The target was a helix-turn-helix protein from Hyphomicrobiales.

Target sequence: MTETRKKPDPIDVYVGTRIRLRRNMLGLTQEKLGEQLGITFQQIQKYEKGTNRVGASRLQAIAEIMDVPVSYFLIKVLLNLQRVLLKAKVILWIFALAAKESN

Starting nanobody, numbered sequentially rather than by an antibody scheme: QVQLQESGGGLVQPGGSLRLSCAASGLISSILRMSWYRQAPGKERELVATTGKTGISTQYADSVKGRFTISRDNAKNTVSLQMNSLKPEDTAVYYCNLRTRSRGVTYDYWGQGTQVTVSS

All structures and binding effects described here were computed rather than measured, and they may be mistaken.

The first trial made the substitution S57Q in the binder's CDR2, where serine formed a hydrogen bond with target D67. The calculation favored it, and the variant became the incumbent, the design on which the next substitution was tried. Q57 made a backbone hydrogen bond with D67 and lay along the target loop of D67, V68 and P69, while binder S30 lost its hydrogen bond to target Q36. The longer side chain probably helped by covering loop surface that serine could not reach.

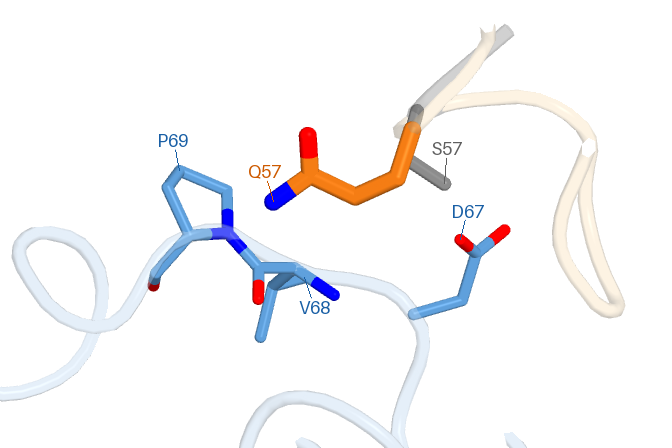
S57Q beside target D67, V68 and P69, with the old side chain in gray, the new one in orange and target residues in blue. Only one of the repeated predictions is pictured each time, with dashes for its possible hydrogen bonds; the text counts only contacts that most of the models share.

Trial 2 tested G104I in CDR3, at a glycine whose backbone was hydrogen-bonded to that of target Q36. This was strongly disfavored, and G104 stayed. Isoleucine touched target L37 but did not keep the backbone bond. Farther away, binder K53 gained contact with target D67, but binder L32 lost I65 and binder I56 lost its hold on D67 and V68. A branched side chain may have prevented the close approach of the backbones and shifted the whole binder.

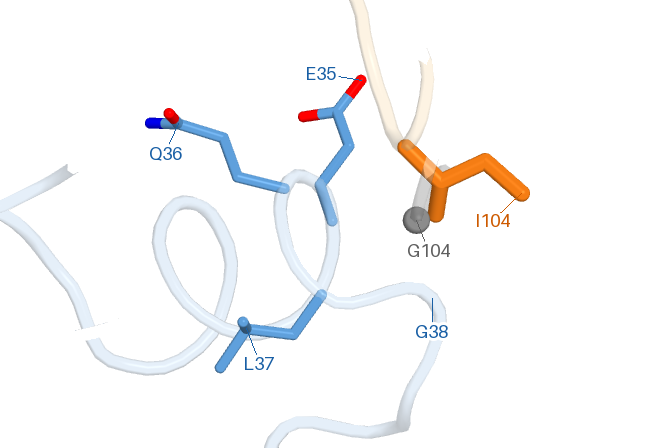
G104I with target E35, Q36, L37 and G38.

In CDR1, L32 rested against the target helix at E64 and I65, and trial 3 introduced L32N there. The substitution was favored and carried forward. N32 kept the I65 contact and formed a hydrogen bond with target Q36, while binder R101 exchanged its bond to the Q36 backbone for a salt bridge with E64. A small amide seemed to suit this partly polar site better than leucine, though the change at R101 may have contributed.

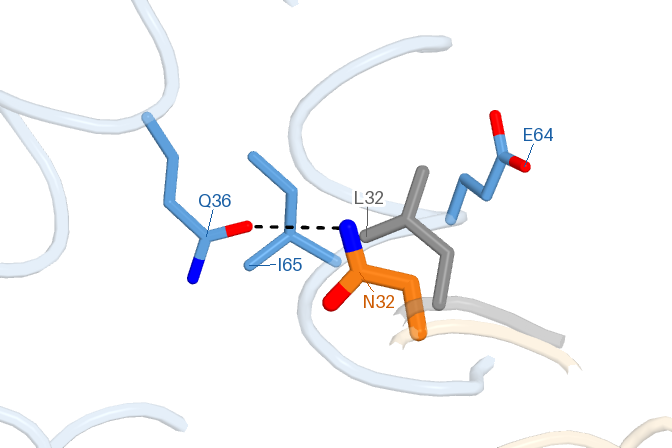
L32N among target Q36, E64 and I65.

Trial 4, S102T, added a methyl group to a CDR3 serine that was hydrogen-bonded to target E35. The calculation had no real preference, so the incumbent stood. T102 only grazed target E35 and Q36, which suggested that the serine's hydrogen bond was worth little.

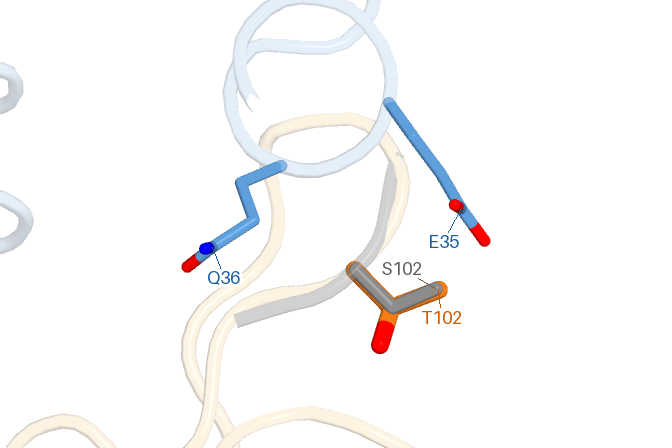
S102T next to target E35 and Q36.

The same serine, with its bond to target E35, gave way to an aromatic residue in trial 5, S102Y. The variant was neither favored nor disfavored and was not kept. Tyrosine leaned against E35 in place of the hydrogen bond, so the position apparently had room for a large side chain but little to offer it.

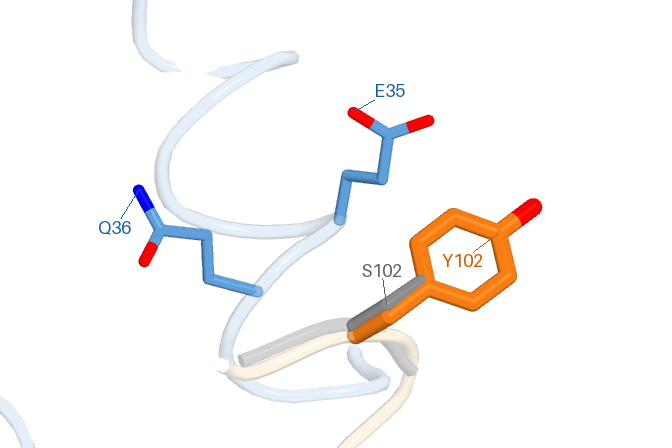
S102Y next to target E35 and Q36.

Trial 6 made R33Y in CDR1, where the incumbent's arginine lay against target E64. It was disfavored by the calculation, and R33 remained. Tyrosine still touched E64, but the salt bridge from binder R99 to that glutamate disappeared. The cost may have come from disturbing this neighboring pair, or from removing a positive charge near an acidic part of the target.

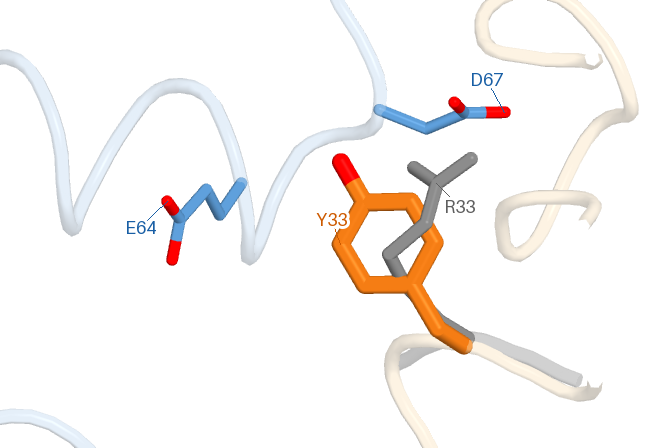
R33Y with target E64 and D67.

Trial 7 combined substitutions in CDR1 and CDR3 as S30D/S102R. Binder S30 had only a glancing contact with target Q36, and S102 had its hydrogen bond to E35. The pair came out about level with the incumbent and was set aside. D30 settled against Q36 and R102 formed a salt bridge with E35. These contacts may have repaid only the cost of taking charged groups out of water, although opposing effects of the two substitutions could not be excluded.

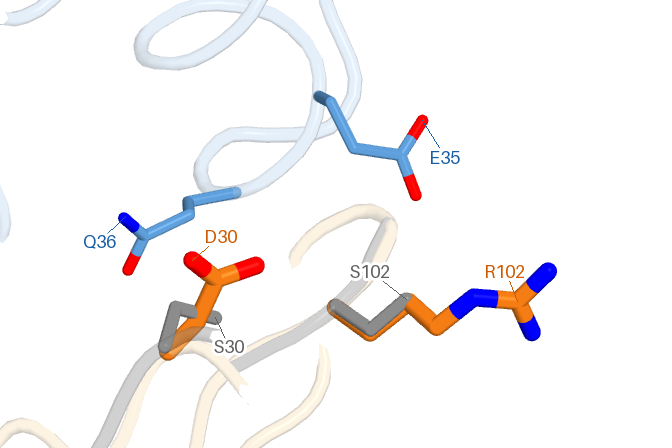
S30D/S102R with target E35 and Q36.

In trial 8, I56L moved the branch point of a CDR2 side chain that touched target D67 and V68, at a residue that also made a backbone hydrogen bond with D67. The calculation was essentially indifferent, and isoleucine was retained. Leucine preserved the backbone bond and the V68 contact, though it no longer rested against D67 and binder R101 lost its salt bridge to target E64. Either aliphatic shape appeared adequate here.

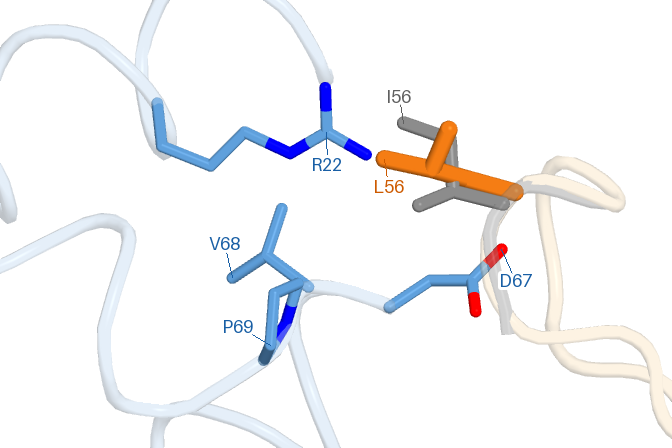
I56L among target R22, D67, V68 and P69.

Trial 9 tested Q57Y, replacing the glutamine that ran along target D67, V68 and P69 and made a backbone hydrogen bond with D67. The calculation disfavored tyrosine, leaving Q57 in place. Y57 kept all of these contacts. Around it, binder R33 gained a salt bridge with D67, and a backbone bond to D67 passed from binder K53 to G52. The ring may have nudged CDR2 into a less suitable arrangement, but the contacts did not clearly explain the result.

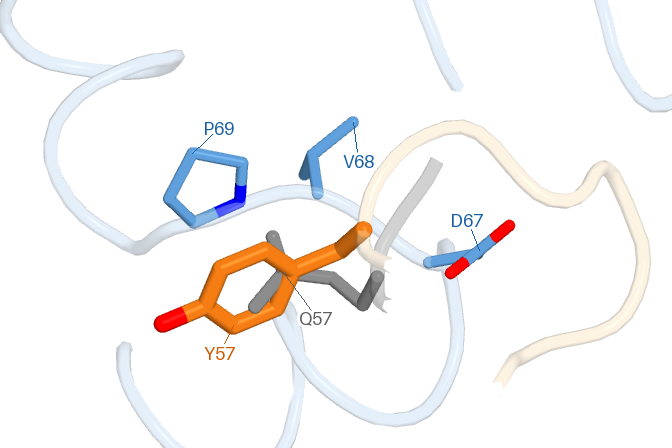
Q57Y beside target D67, V68 and P69.

R103S/G104Y, in trial 10, altered the CDR3 residues whose backbones paired with those of target E35 and Q36, respectively. It was heavily disfavored and discarded. The variant could not be placed reliably on the target, so no new contacts could be read. Loss of the glycine was a plausible cause given G104I, but R103S was never tested alone.

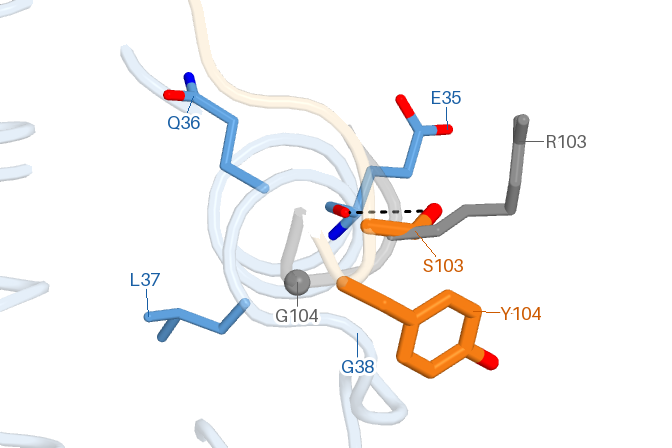
R103S/G104Y with target E35, Q36, L37 and G38.

Trial 11 made G52E/I56T in CDR2. G52 had just brushed target D67, while I56 made a backbone hydrogen bond with it and touched both D67 and V68. The calculation strongly disfavored the pair, and the incumbent was unchanged. No dependable bound arrangement emerged. Glutamate might have crowded the loop or repelled D67, and threonine offered less nonpolar surface to V68, but these effects could not be separated.

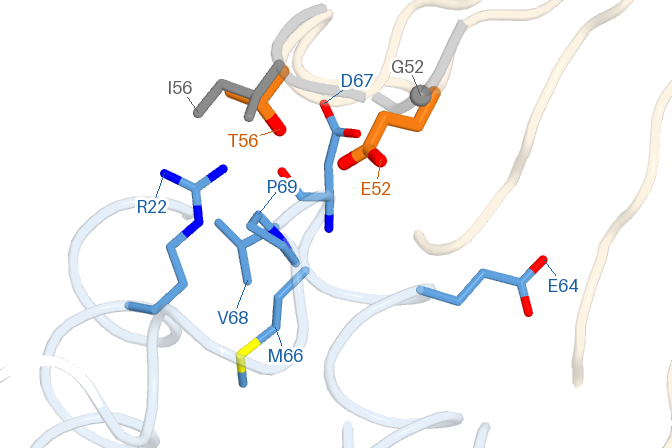
G52E/I56T laid onto the earlier design's pose, with target R22, E64, M66, D67, V68 and P69.

With Q57R, trial 12 put a positive charge in place of the glutamine lying along target D67, V68 and P69. Arginine was disfavored and was not adopted. It kept the loop contacts and the backbone bond to D67, yet binder R99 and R101 lost their salt bridges to target E64 as binder R33 gained one. That rearrangement may have been the cost. Taken with Q57Y, the result suggested that glutamine was long enough to cover the loop, whereas bulkier residues disturbed other contacts.

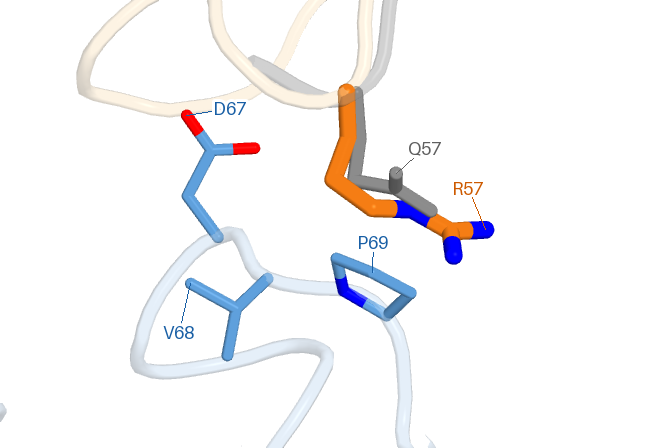
Q57R beside target D67, V68 and P69.

Trial 13, G55S/S102V, changed a CDR2 glycine with a backbone hydrogen bond to target D67 and the CDR3 serine bonded to target E35. The combination was strongly disfavored by the calculation and dropped. Its position on the target was too uncertain to assign contacts. Since position 102 had tolerated the similarly shaped threonine, suspicion fell on G55S, perhaps because the turn needed glycine's backbone freedom. Neither substitution was tested separately, however.

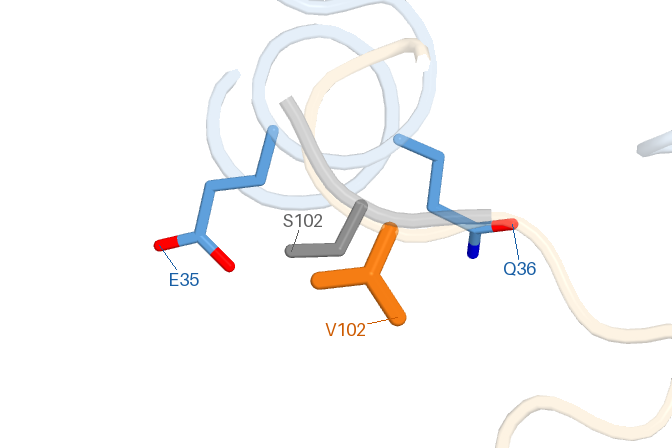
S102V next to target E35 and Q36.

In trial 14, S102H replaced the hydroxyl bonded to target E35 with an imidazole ring. The calculation favored neither version, so serine stayed. Histidine lay against E35 much as tyrosine had, again consistent with a permissive position.

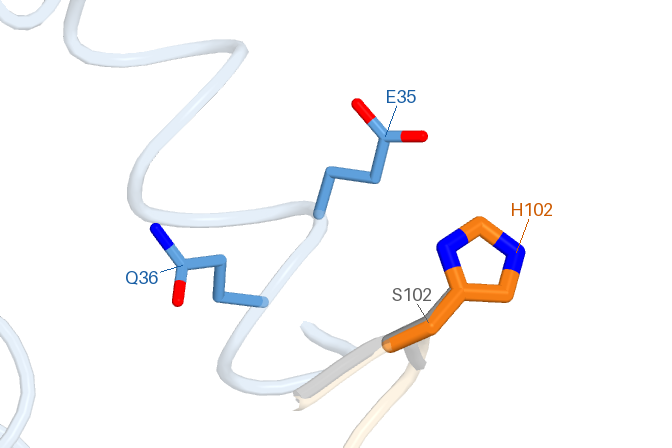
S102H next to target E35 and Q36.

Trial 15 introduced S29D/K53L. S29 in CDR1 had no persistent contact with the target, and K53 in CDR2 made a backbone hydrogen bond with target D67. Favored by the calculation, this pair became the new incumbent. L53 kept the backbone bond and reached L26 on a target helix, while D29 still made no lasting contact. Binder S30 also settled against target Q36, and binder R33 left E64. The nonpolar contact between the leucines was the most visible explanation, but a contribution from S29D could not be ruled out.

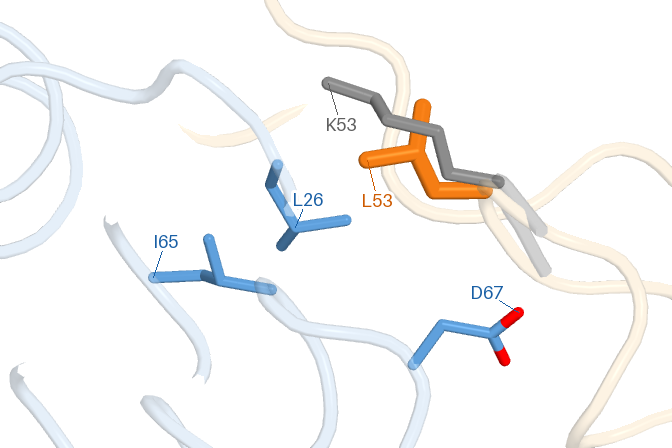
K53L among target L26, I65 and D67.

R101 in CDR3 stretched across target Q36, A61 and I65 and formed a salt bridge with E64, and trial 16 made R101L. The calculation disfavored the substitution, and arginine was kept. Leucine held on to Q36 and I65 but lost A61 and the salt bridge, and binder N32 lost contact with I65. A new salt bridge from binder R33 to E64 and a backbone bond from binder R103 to Q36 evidently did not compensate. Leucine seemed to imitate the nonpolar stem of arginine without supplying its reach or charge.

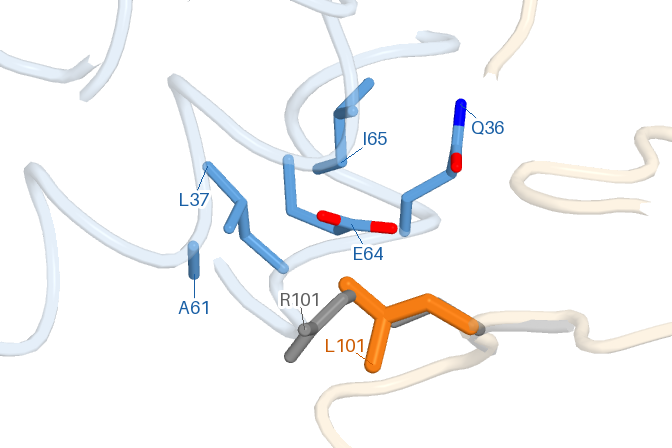
R101L with target Q36, L37, A61, E64 and I65.

Trial 17, R99S/K101 aside from no other change to the incumbent, replaced the CDR3 arginines that formed salt bridges with target E64: R99S removed a charge, and R101K kept one at the position that also covered Q36, A61 and I65. The pair was strongly disfavored and went no further. S99 had no stable contact, and K101 retained only I65. CDR1 also rearranged: S30 and N32 lost their contacts, I31 met target L28 and Q36, and D29 came close to the similarly charged target E35. This trial alone could not show which substitution was responsible.

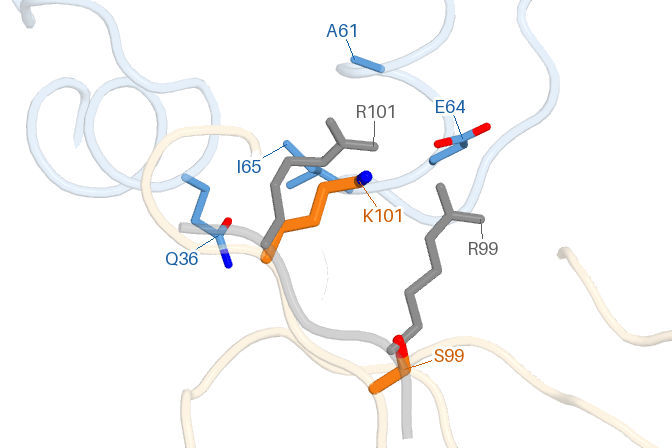
R99S/R101K with target Q36, A61, E64 and I65.

Trial 18 made R101K by itself, at the arginine spanning target Q36, A61, E64 and I65. It too was strongly disfavored, and the incumbent held. Lysine again touched only I65, and CDR1 shifted in much the same way, with S30 and N32 disengaged, I31 against target L28, and D29 near target E35 and now hydrogen-bonded to Q36. R101K was thus sufficient for a large predicted loss. Positive charge alone did not serve, probably because arginine's longer reach and flat guanidinium group let it cover the surface while pairing with E64. Leucine may have fared less badly because it preserved the Q36 contact.

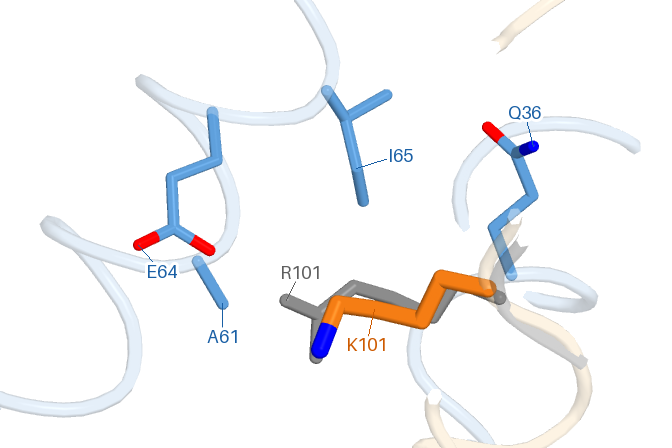
R101K with target Q36, A61, E64 and I65.

Trial 19 repeated S102H, now on the incumbent carrying S29D/K53L, in which serine still bonded to target E35. Once more the calculation showed no clear preference, and the substitution was not retained. Histidine rested against E35 as before, so the changes in the other loops did not appear to have made this position more selective.

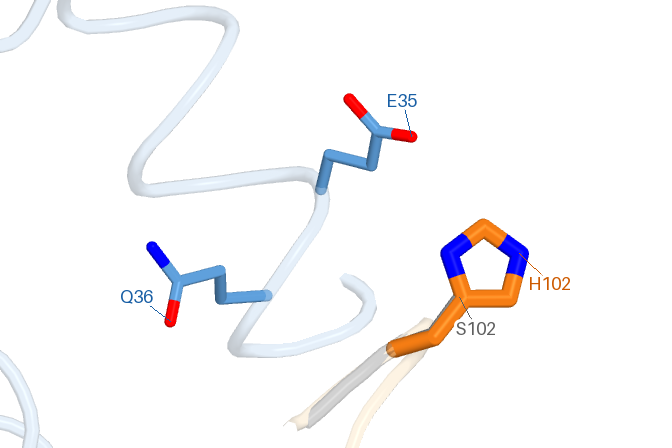
S102H shown with target E35 and Q36.

The best design overall was the incumbent from trial 15, carrying S29D/L32N/K53L/S57Q. The calculation strongly favored it over the starting nanobody, although its interface was predicted with only moderate confidence.

Final sequence: QVQLQESGGGLVQPGGSLRLSCAASGLIDSINRMSWYRQAPGKERELVATTGLTGIQTQYADSVKGRFTISRDNAKNTVSLQMNSLKPEDTAVYYCNLRTRSRGVTYDYWGQGTQVTVSS

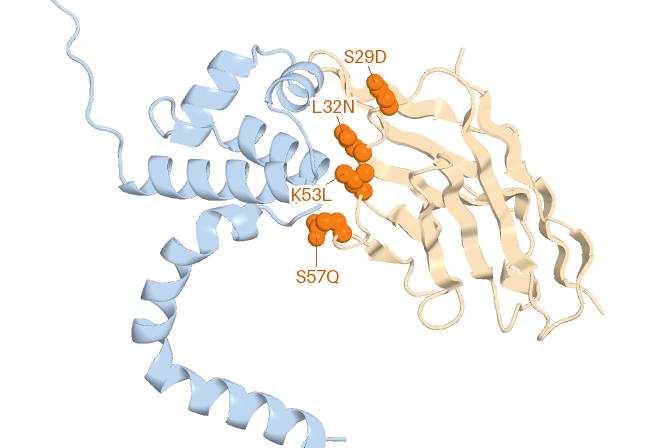
The whole final complex, with the target in pale blue, the binder in pale orange and the side chains that differ from the start as orange spheres.

Against this target, the predictions favored a binder whose CDR2 cradled target D67 through backbone hydrogen bonds from positions 53 to 57, with T54 also bonding to target R22. The preferred side chains added surface contact around that core: glutamine at 57 along target D67 to P69, isoleucine or leucine at 56, and leucine at 53 against target L26, the last tested only together with S29D. On the target helices, the predictions favored asparagine at binder position 32, between target Q36 and I65, and arginine at 101, covering Q36, A61 and I65 while pairing with E64. Binder R99 shared that glutamate, though its own contribution was not isolated. The backbone of binder R103 and G104 completed the interface against target E35 and Q36, while position 102 accepted varied side chains without predicted gain.

The predictions argued against lysine or leucine at binder position 101, tyrosine or arginine at 57, and tyrosine at 33. They also favored keeping the binder's glycines at 52, 55 and 104, where its backbone ran close to the target. Every variant that replaced one was strongly disfavored, although only G104 was changed on its own.